Designing a minibinder for a Mesorhizobium HTH luxR-type domain-containing protein

On this target, an HTH luxR-type domain-containing protein from Mesorhizobium, the binder covers a leucine-rich helical surface, the neighboring loops and a charged tail. Every structure and outcome here comes from computation, and none has been checked by experiment.

Target sequence: MLVAATEVRASAVVPSPTLLAGLFDLTPSEARLAAVLSQGRPLKDAASDLKITVKTGRTYLERIFAKIGTSQQSQLVALLKSTEPLNRR

Starting binder, with 92 residues: SLPEEIFRIAAEIFSDLQSILNALEDPNMTLADLEKLRKAILQELEYIAELIKKFENDPDPAAQNLVAILQRGYRISQDFLKEAERQIKEAQ

Predicted structure:
Amino acid sequence: MLVAATEVRASAVVPSPTLLAGLFDLTPSEARLAAVLSQGRPLKDAASDLKITVKTGRTYLERIFAKIGTSQQSQLVALLKSTEPLNRR
Amino acid sequence: SLPEEIFRIAAEIFSDLQSILNALEDPNMTLADLEKLRKAILQELEYIAELIKKFENDPDPAAQNLVAILQRGYRISQDFLKEAERQIKEAQ
Repeated sequence: MLVAATEVRASAVVPSPTLLAGLFDLTPSEARLAAVLSQGRPLKDAASDLKITVKTGRTYLERIFAKIGTSQQSQLVALLKSTEPLNRR
Repeated sequence: SLPEEIFRIAAEIFSDLQSILNALEDPNMTLADLEKLRKAILQELEYIAELIKKFENDPDPAAQNLVAILQRGYRISQDFLKEAERQIKEAQ
């Protein structure tokens, strides 16, 4: 079995929109966009899925960036795909 | 750098909370698994509290934004602890 397919099927890389909204103080629209982008999709495709313009999508993304504290979409995707087993510190 | 450290901390907290949520939603958790999860949530609460103390007096707006994220993370962790304890009671 392919490890990547197993991880995608288990949805370990698909973050909860509710958790995103709660932790980062995102609106429902912002959290939905962030969750779709976590799948590694370009903004154009994510905007189409959410039935918003690319310009609106860029505005939402800027707000998401400010609230999460990043300036790059690649960091957002890495953040939202990153899941580590809980471990001791 | 401070901005890189702040983002890395926010990402780490989100990753921790997402993992806890996934475990709480797993119907196959045994009582032993749930006890380990409760301990991990308690450790997360302590870790977040330490981070809040580290940054709470830093005037940098990015640090203040991180403190707000951490405070929300602390409250979420408290809710997760209550849910883990509820599931432990049901499993007994």

The binder's first helix lies across the target's L19, L23, F24 and L79. Its second helix meets target R89 in the tail, and its third runs past target L23 and K67. Every substitution is made in the binder, and each round builds on the running best, initially the starting design.

What does F14->W/L37->F/R72->I do? Binder F14 nestles among target P15, L19, L20, L23, F24, L79 and L80, L37 has no lasting contact, and R72 hydrogen-bonds to the target's L23 backbone. Predicted binding is greatly reduced, and no reliable pose emerges. An oversized ring or a lost hydrogen bond could be responsible, but the effects cannot be separated.

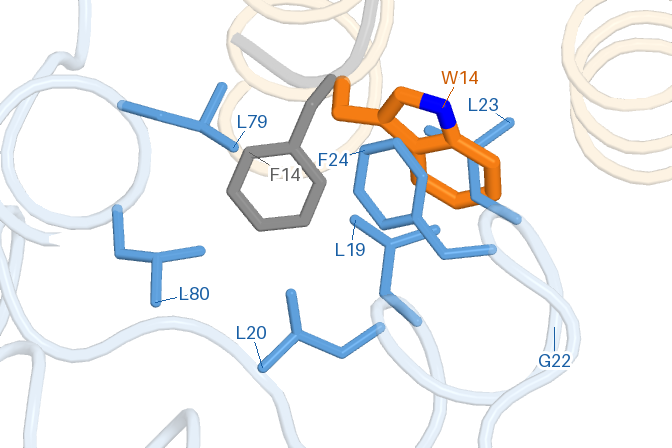
F14->W overlaid on the earlier pose, with the old side chain gray, the new one orange, and target L19, L20, L23, F24, L79 and L80 blue. In every panel, a dashed line is a polar contact in that particular model; the discussion ignores those that don't recur across predictions.

How does A10->V fare, where the first-helix alanine only grazes target F24 and L79? Predicted binding is improved, and this becomes the running best. Valine packs against both residues, probably filling a hydrophobic gap, although binder F7 loses touch with target I68 and binder I13 with target L23.

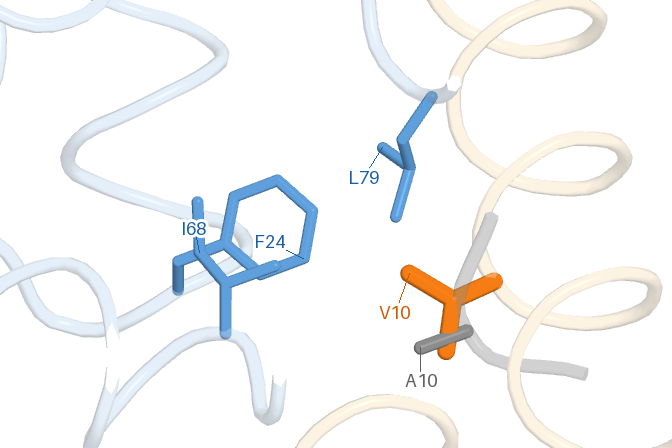
A10->V beside target F24, I68 and L79.

What follows from S15->D/D16->N/N22->L? Binder S15 brushes target S82 and T83, D16 currently holds no steady contact, and N22 skims target V13. The round is predicted to be neutral and is set aside. D15 hydrogen-bonds to target S82 and binder Q18 to the target's V14 backbone, but binder F14 loses target F24, so gains and losses may cancel.

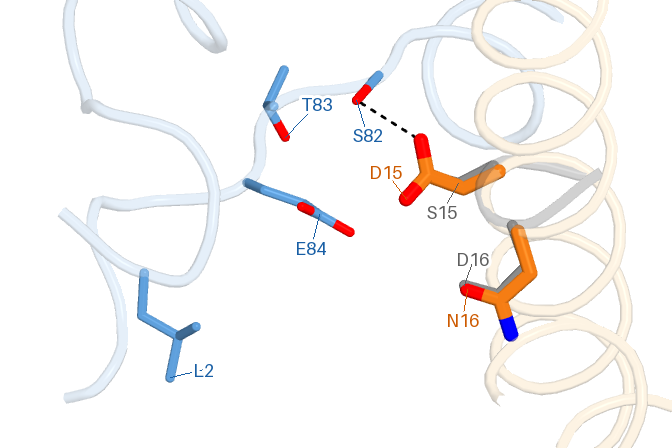
S15->D/D16->N near target S82, T83 and E84.

Does E85->K matter, reversing a third-helix charge that has no regular partner on the target? Predicted binding is essentially unchanged, and E85 stays. Lysine finds no partner either, presumably being too far away.

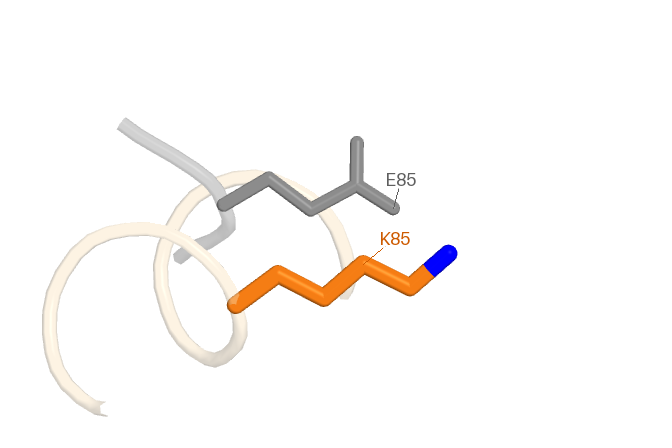
E85->K, with no target residue close enough to draw.

What about E12->D, which shortens a first-helix acid that makes no stable target contact? By the model, binding is about as likely as before, and the running best stands. Aspartate just reaches target R89 and binder I13 regains target L23, apparently too little to matter.

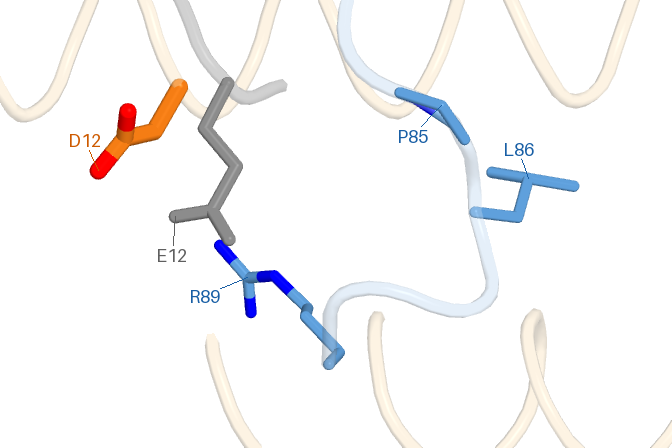
E12->D near target P85, L86 and R89.

Where does L21->F/A40->E/I69->V lead? Binder L21 lightly touches target S16 and L19, A40 lacks a steady contact, and I69 rests on target L23 and F24. The combination is predicted to be deleterious and is dropped. F21 meets target A5 and S16 and V69 keeps its partners, but the pose shifts and binder F14 loses target F24. That rearrangement may be the cost, though no single substitution can be blamed.

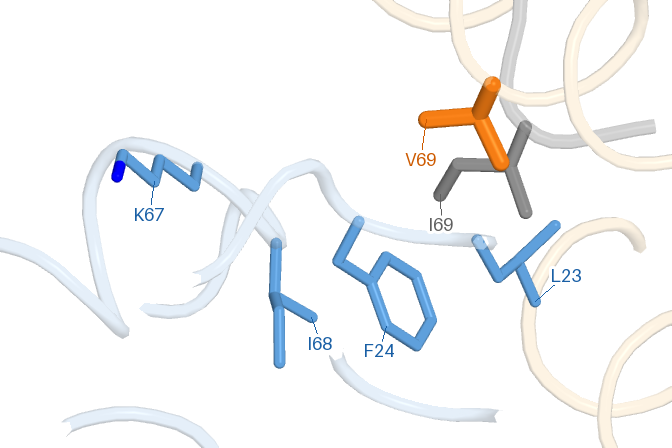
I69->V beside target L23, F24, K67 and I68.

What happens with E12->D/N65->R/R72->E? Binder E12 is unpaired, N65 hydrogen-bonds to the target's K67 backbone, and R72 bonds to the target's L23 backbone while lying against L23 and D25. The variant is far less likely to bind, by the model, and is discarded without a dependable pose. Since E12->D alone is neutral, suspicion falls on the other two. Glutamate at 72 cannot donate the hydrogen bond and may repel target D25, while arginine at 65 could crowd or repel target K67.

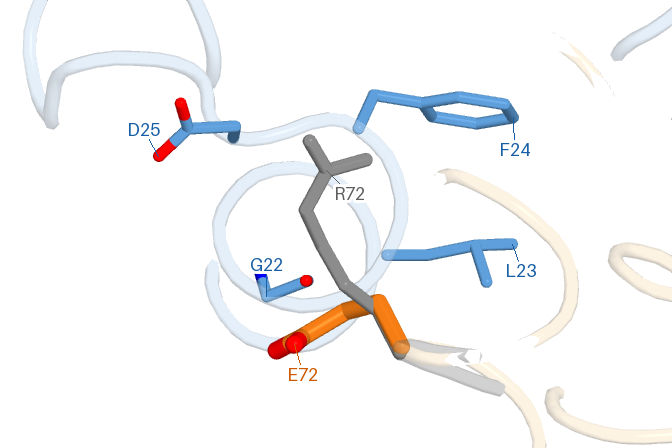
R72->E overlaid on the earlier pose, near target G22, L23, F24 and D25.

Is there an effect from E90->A, at a glutamate near the binder's end that does not engage the target? This substitution is predicted to be neutral and is not kept. Alanine is also out of reach, which probably explains the indifference.

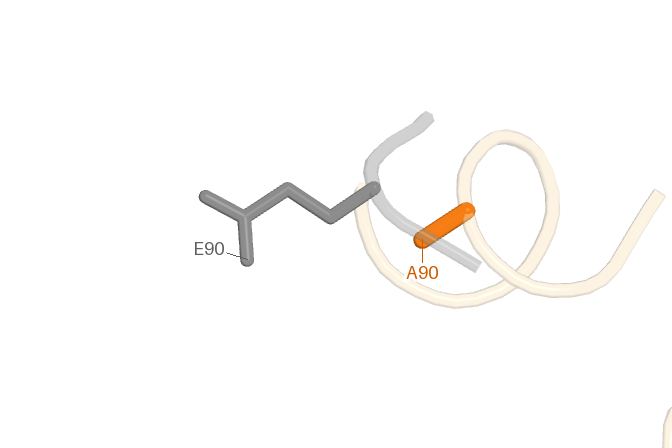
E90->A, with no target residue near enough to show.

How does the longer amide of N22->Q do, given that the asparagine only skims target V13? Predicted binding stays about the same, so N22 remains. Glutamine brushes target R9, A10 and A12, seemingly trading one marginal position for another.

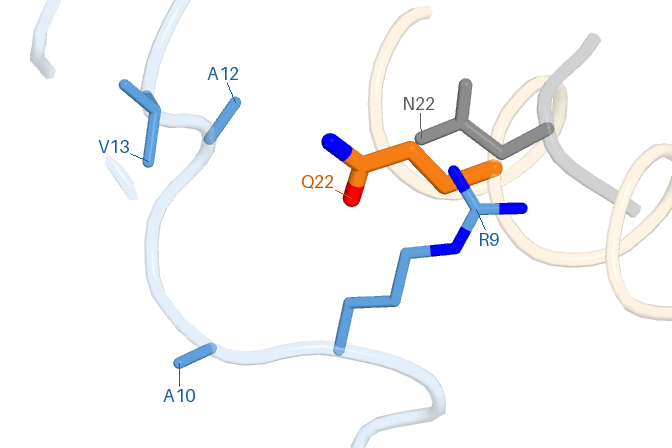
N22->Q near target R9, A10, A12 and V13.

What comes of F7->V/L17->E/I69->M? Binder F7 lies on target T70, Q75, A78 and L79, L17 on target L19 and L23, and I69 on target L23 and F24. Predicted binding is sharply reduced, leaving the running best in place. The variant cannot be positioned with confidence. Pressing a charge against leucines is a plausible cause, as is shrinking F7, but neither is tested alone.

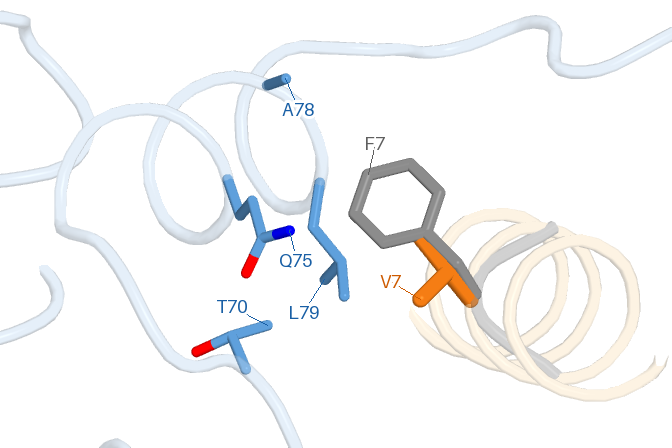
F7->V overlaid on the earlier pose, beside target T70, Q75, A78 and L79.

What does R72->K do, keeping the positive charge where arginine bonds to the target's L23 backbone and leans on L23 and D25? By the model, this variant is less likely to bind, so R72 stays. Lysine still touches target L23 and forms a salt bridge with D25, but the backbone hydrogen bond disappears and the pose shifts. Arginine's reach and hydrogen-bonding geometry seem to supply something that charge alone does not.

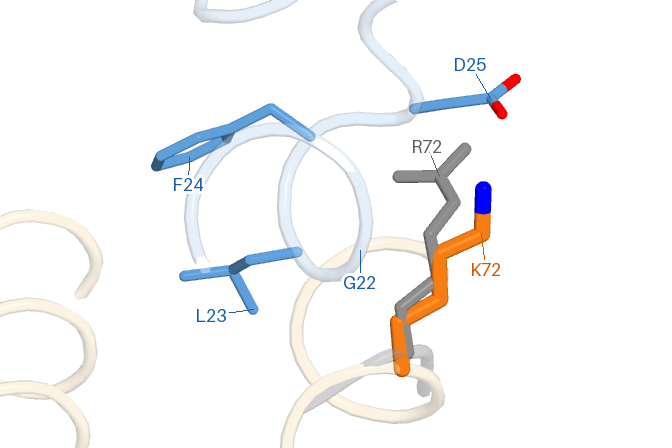
R72->K beside target G22, L23, F24 and D25.

How does F7->V/Q18->E/N22->T turn out? Binder F7 covers target T70, Q75, A78 and L79, Q18 touches target P15 and L19 and bonds to the S16 backbone, and N22 grazes target V13. Predicted binding is reduced, and nothing is carried forward. E18 retains the glutamine's contacts, T22 has none that last, and V7 scarcely reaches target L79. Lost aromatic packing is the likeliest explanation, although the other substitutions may contribute.

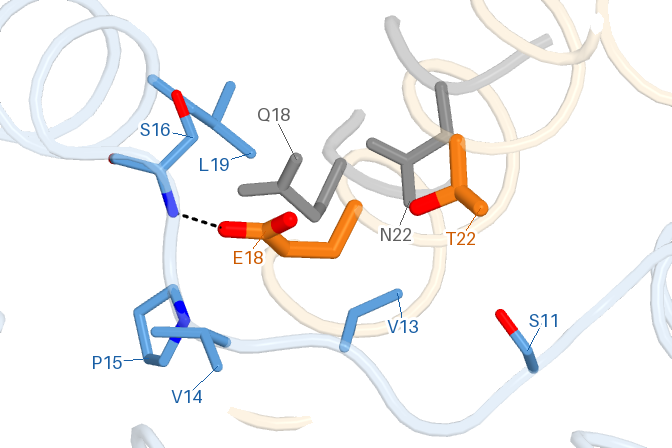
Q18->E/N22->T near target V13, V14, P15, S16 and L19.

What results from E12->S/S19->Q/Y47->W, at positions with no steady target contact in the running best? The round is predicted to be beneficial, and all three join V10 in the new running best. S12 hydrogen-bonds to target E84 and R88, Q19 bonds to the target's E84 backbone, and W47 lies against target R89. Binder D16 and E44 also form salt bridges with R89, and binder I13 regains target L23. Together the substitutions appear to secure the target's tail, though their individual shares are unknown.

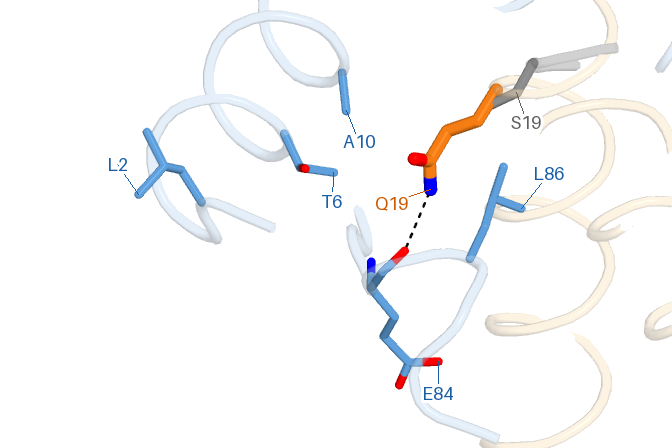
S19->Q near target L2, T6, A10, E84 and L86.

What does F14->H do to a ring now surrounded by target P15, L19, L20, L23, F24 and L80? Predicted binding is about unchanged, and F14 is retained. Histidine keeps only target F24 and L80, so the contacts do not explain the result. The site evidently tolerates a smaller, more polar ring.

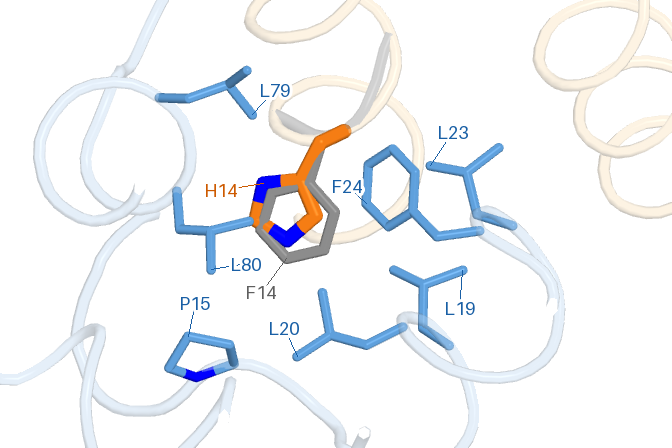
F14->H among target P15, L19, L20, L23, F24, L79 and L80.

How does F7->D/L17->F/L21->R compare? Binder F7 now rests on target Q75, A78 and L79, L17 sits on target L19 and L23, and L21 skims target S16 and L19. The set is predicted to be deleterious and is left behind. F17 keeps the leucine's partners and R21 settles against target S16 and L19, but D7 only brushes target G69 and L79, and binder I76 loses target L19. A short acid probably suits the largely nonpolar patch under position 7 poorly, though its effect is not isolated.

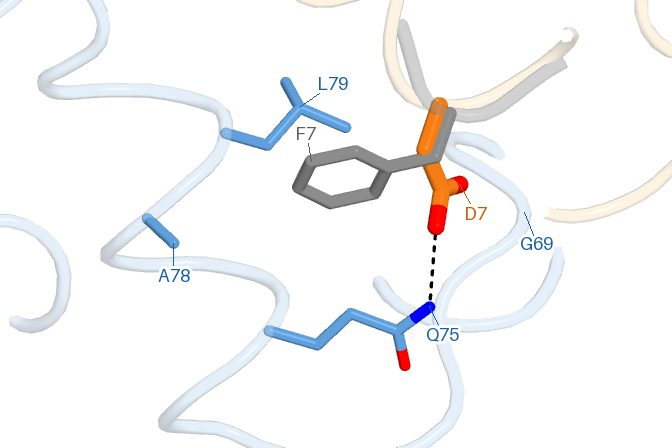
F7->D beside target G69, Q75, A78 and L79.

Does E56->K make a difference, at a second-helix acid that holds no contact with the target? The model finds binding about equally likely, and E56 stays. Lysine also makes no contact, consistent with a position outside the interface.

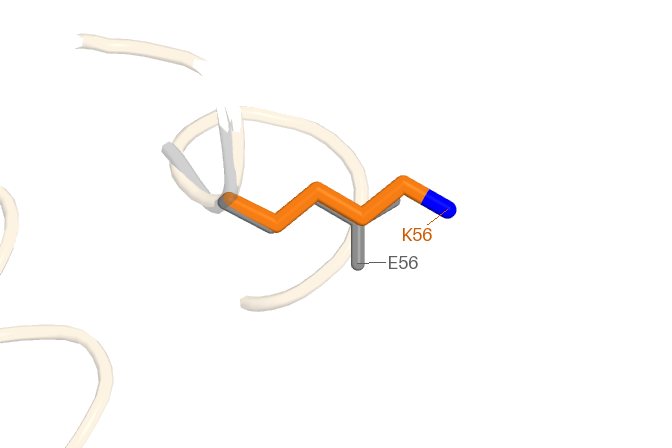
E56->K, with no target residue within drawing range.

What is the effect of N65->L, where the asparagine hydrogen-bonds to the target's K67 backbone? It is predicted to be neutral and is not adopted. Leucine packs against K67 instead, suggesting that the bond is dispensable or that packing makes up for it.

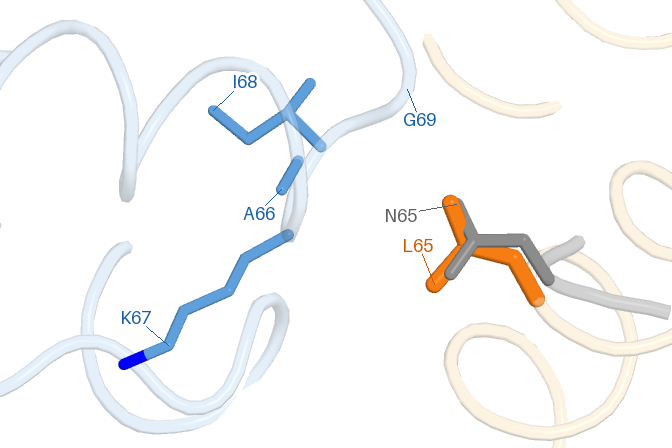
N65->L beside target A66, K67, I68 and G69.

The best design overall carries A10->V/E12->S/S19->Q/Y47->W. Its predicted binding is greatly improved over the start, and its interface is modelled with confidence.

Final sequence: SLPEEIFRIVASIFSDLQQILNALEDPNMTLADLEKLRKAILQELEWIAELIKKFENDPDPAAQNLVAILQRGYRISQDFLKEAERQIKEAQ

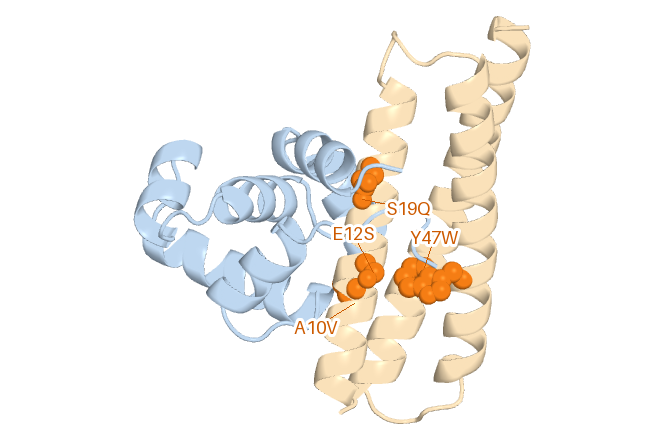
The final complex, with the target pale blue, the binder pale orange and the side chains that differ from the start as orange spheres.

The predictions favor a hydrophobic binder face over target L19, L23, F24 and L79, built from a large nonpolar residue at 7, valine at 10, a ring at 14 (phenylalanine or histidine), and I13, L17, I69 and I76. At its edge they favor arginine at 72, bonded to the target's L23 backbone, while position 65 accepts asparagine or leucine. Along the target's tail, they favor the polar S12 and Q19 together with the broad ring of W47, with binder D16 and E44 paired to target R89.

They disfavor replacing R72, even with lysine. On the less certain evidence of combined substitutions, they also argue against small or acidic residues at 7, tryptophan at 14 and an acid at 17. Changing the distant charges at 56, 85 or 90 offers no predicted gain.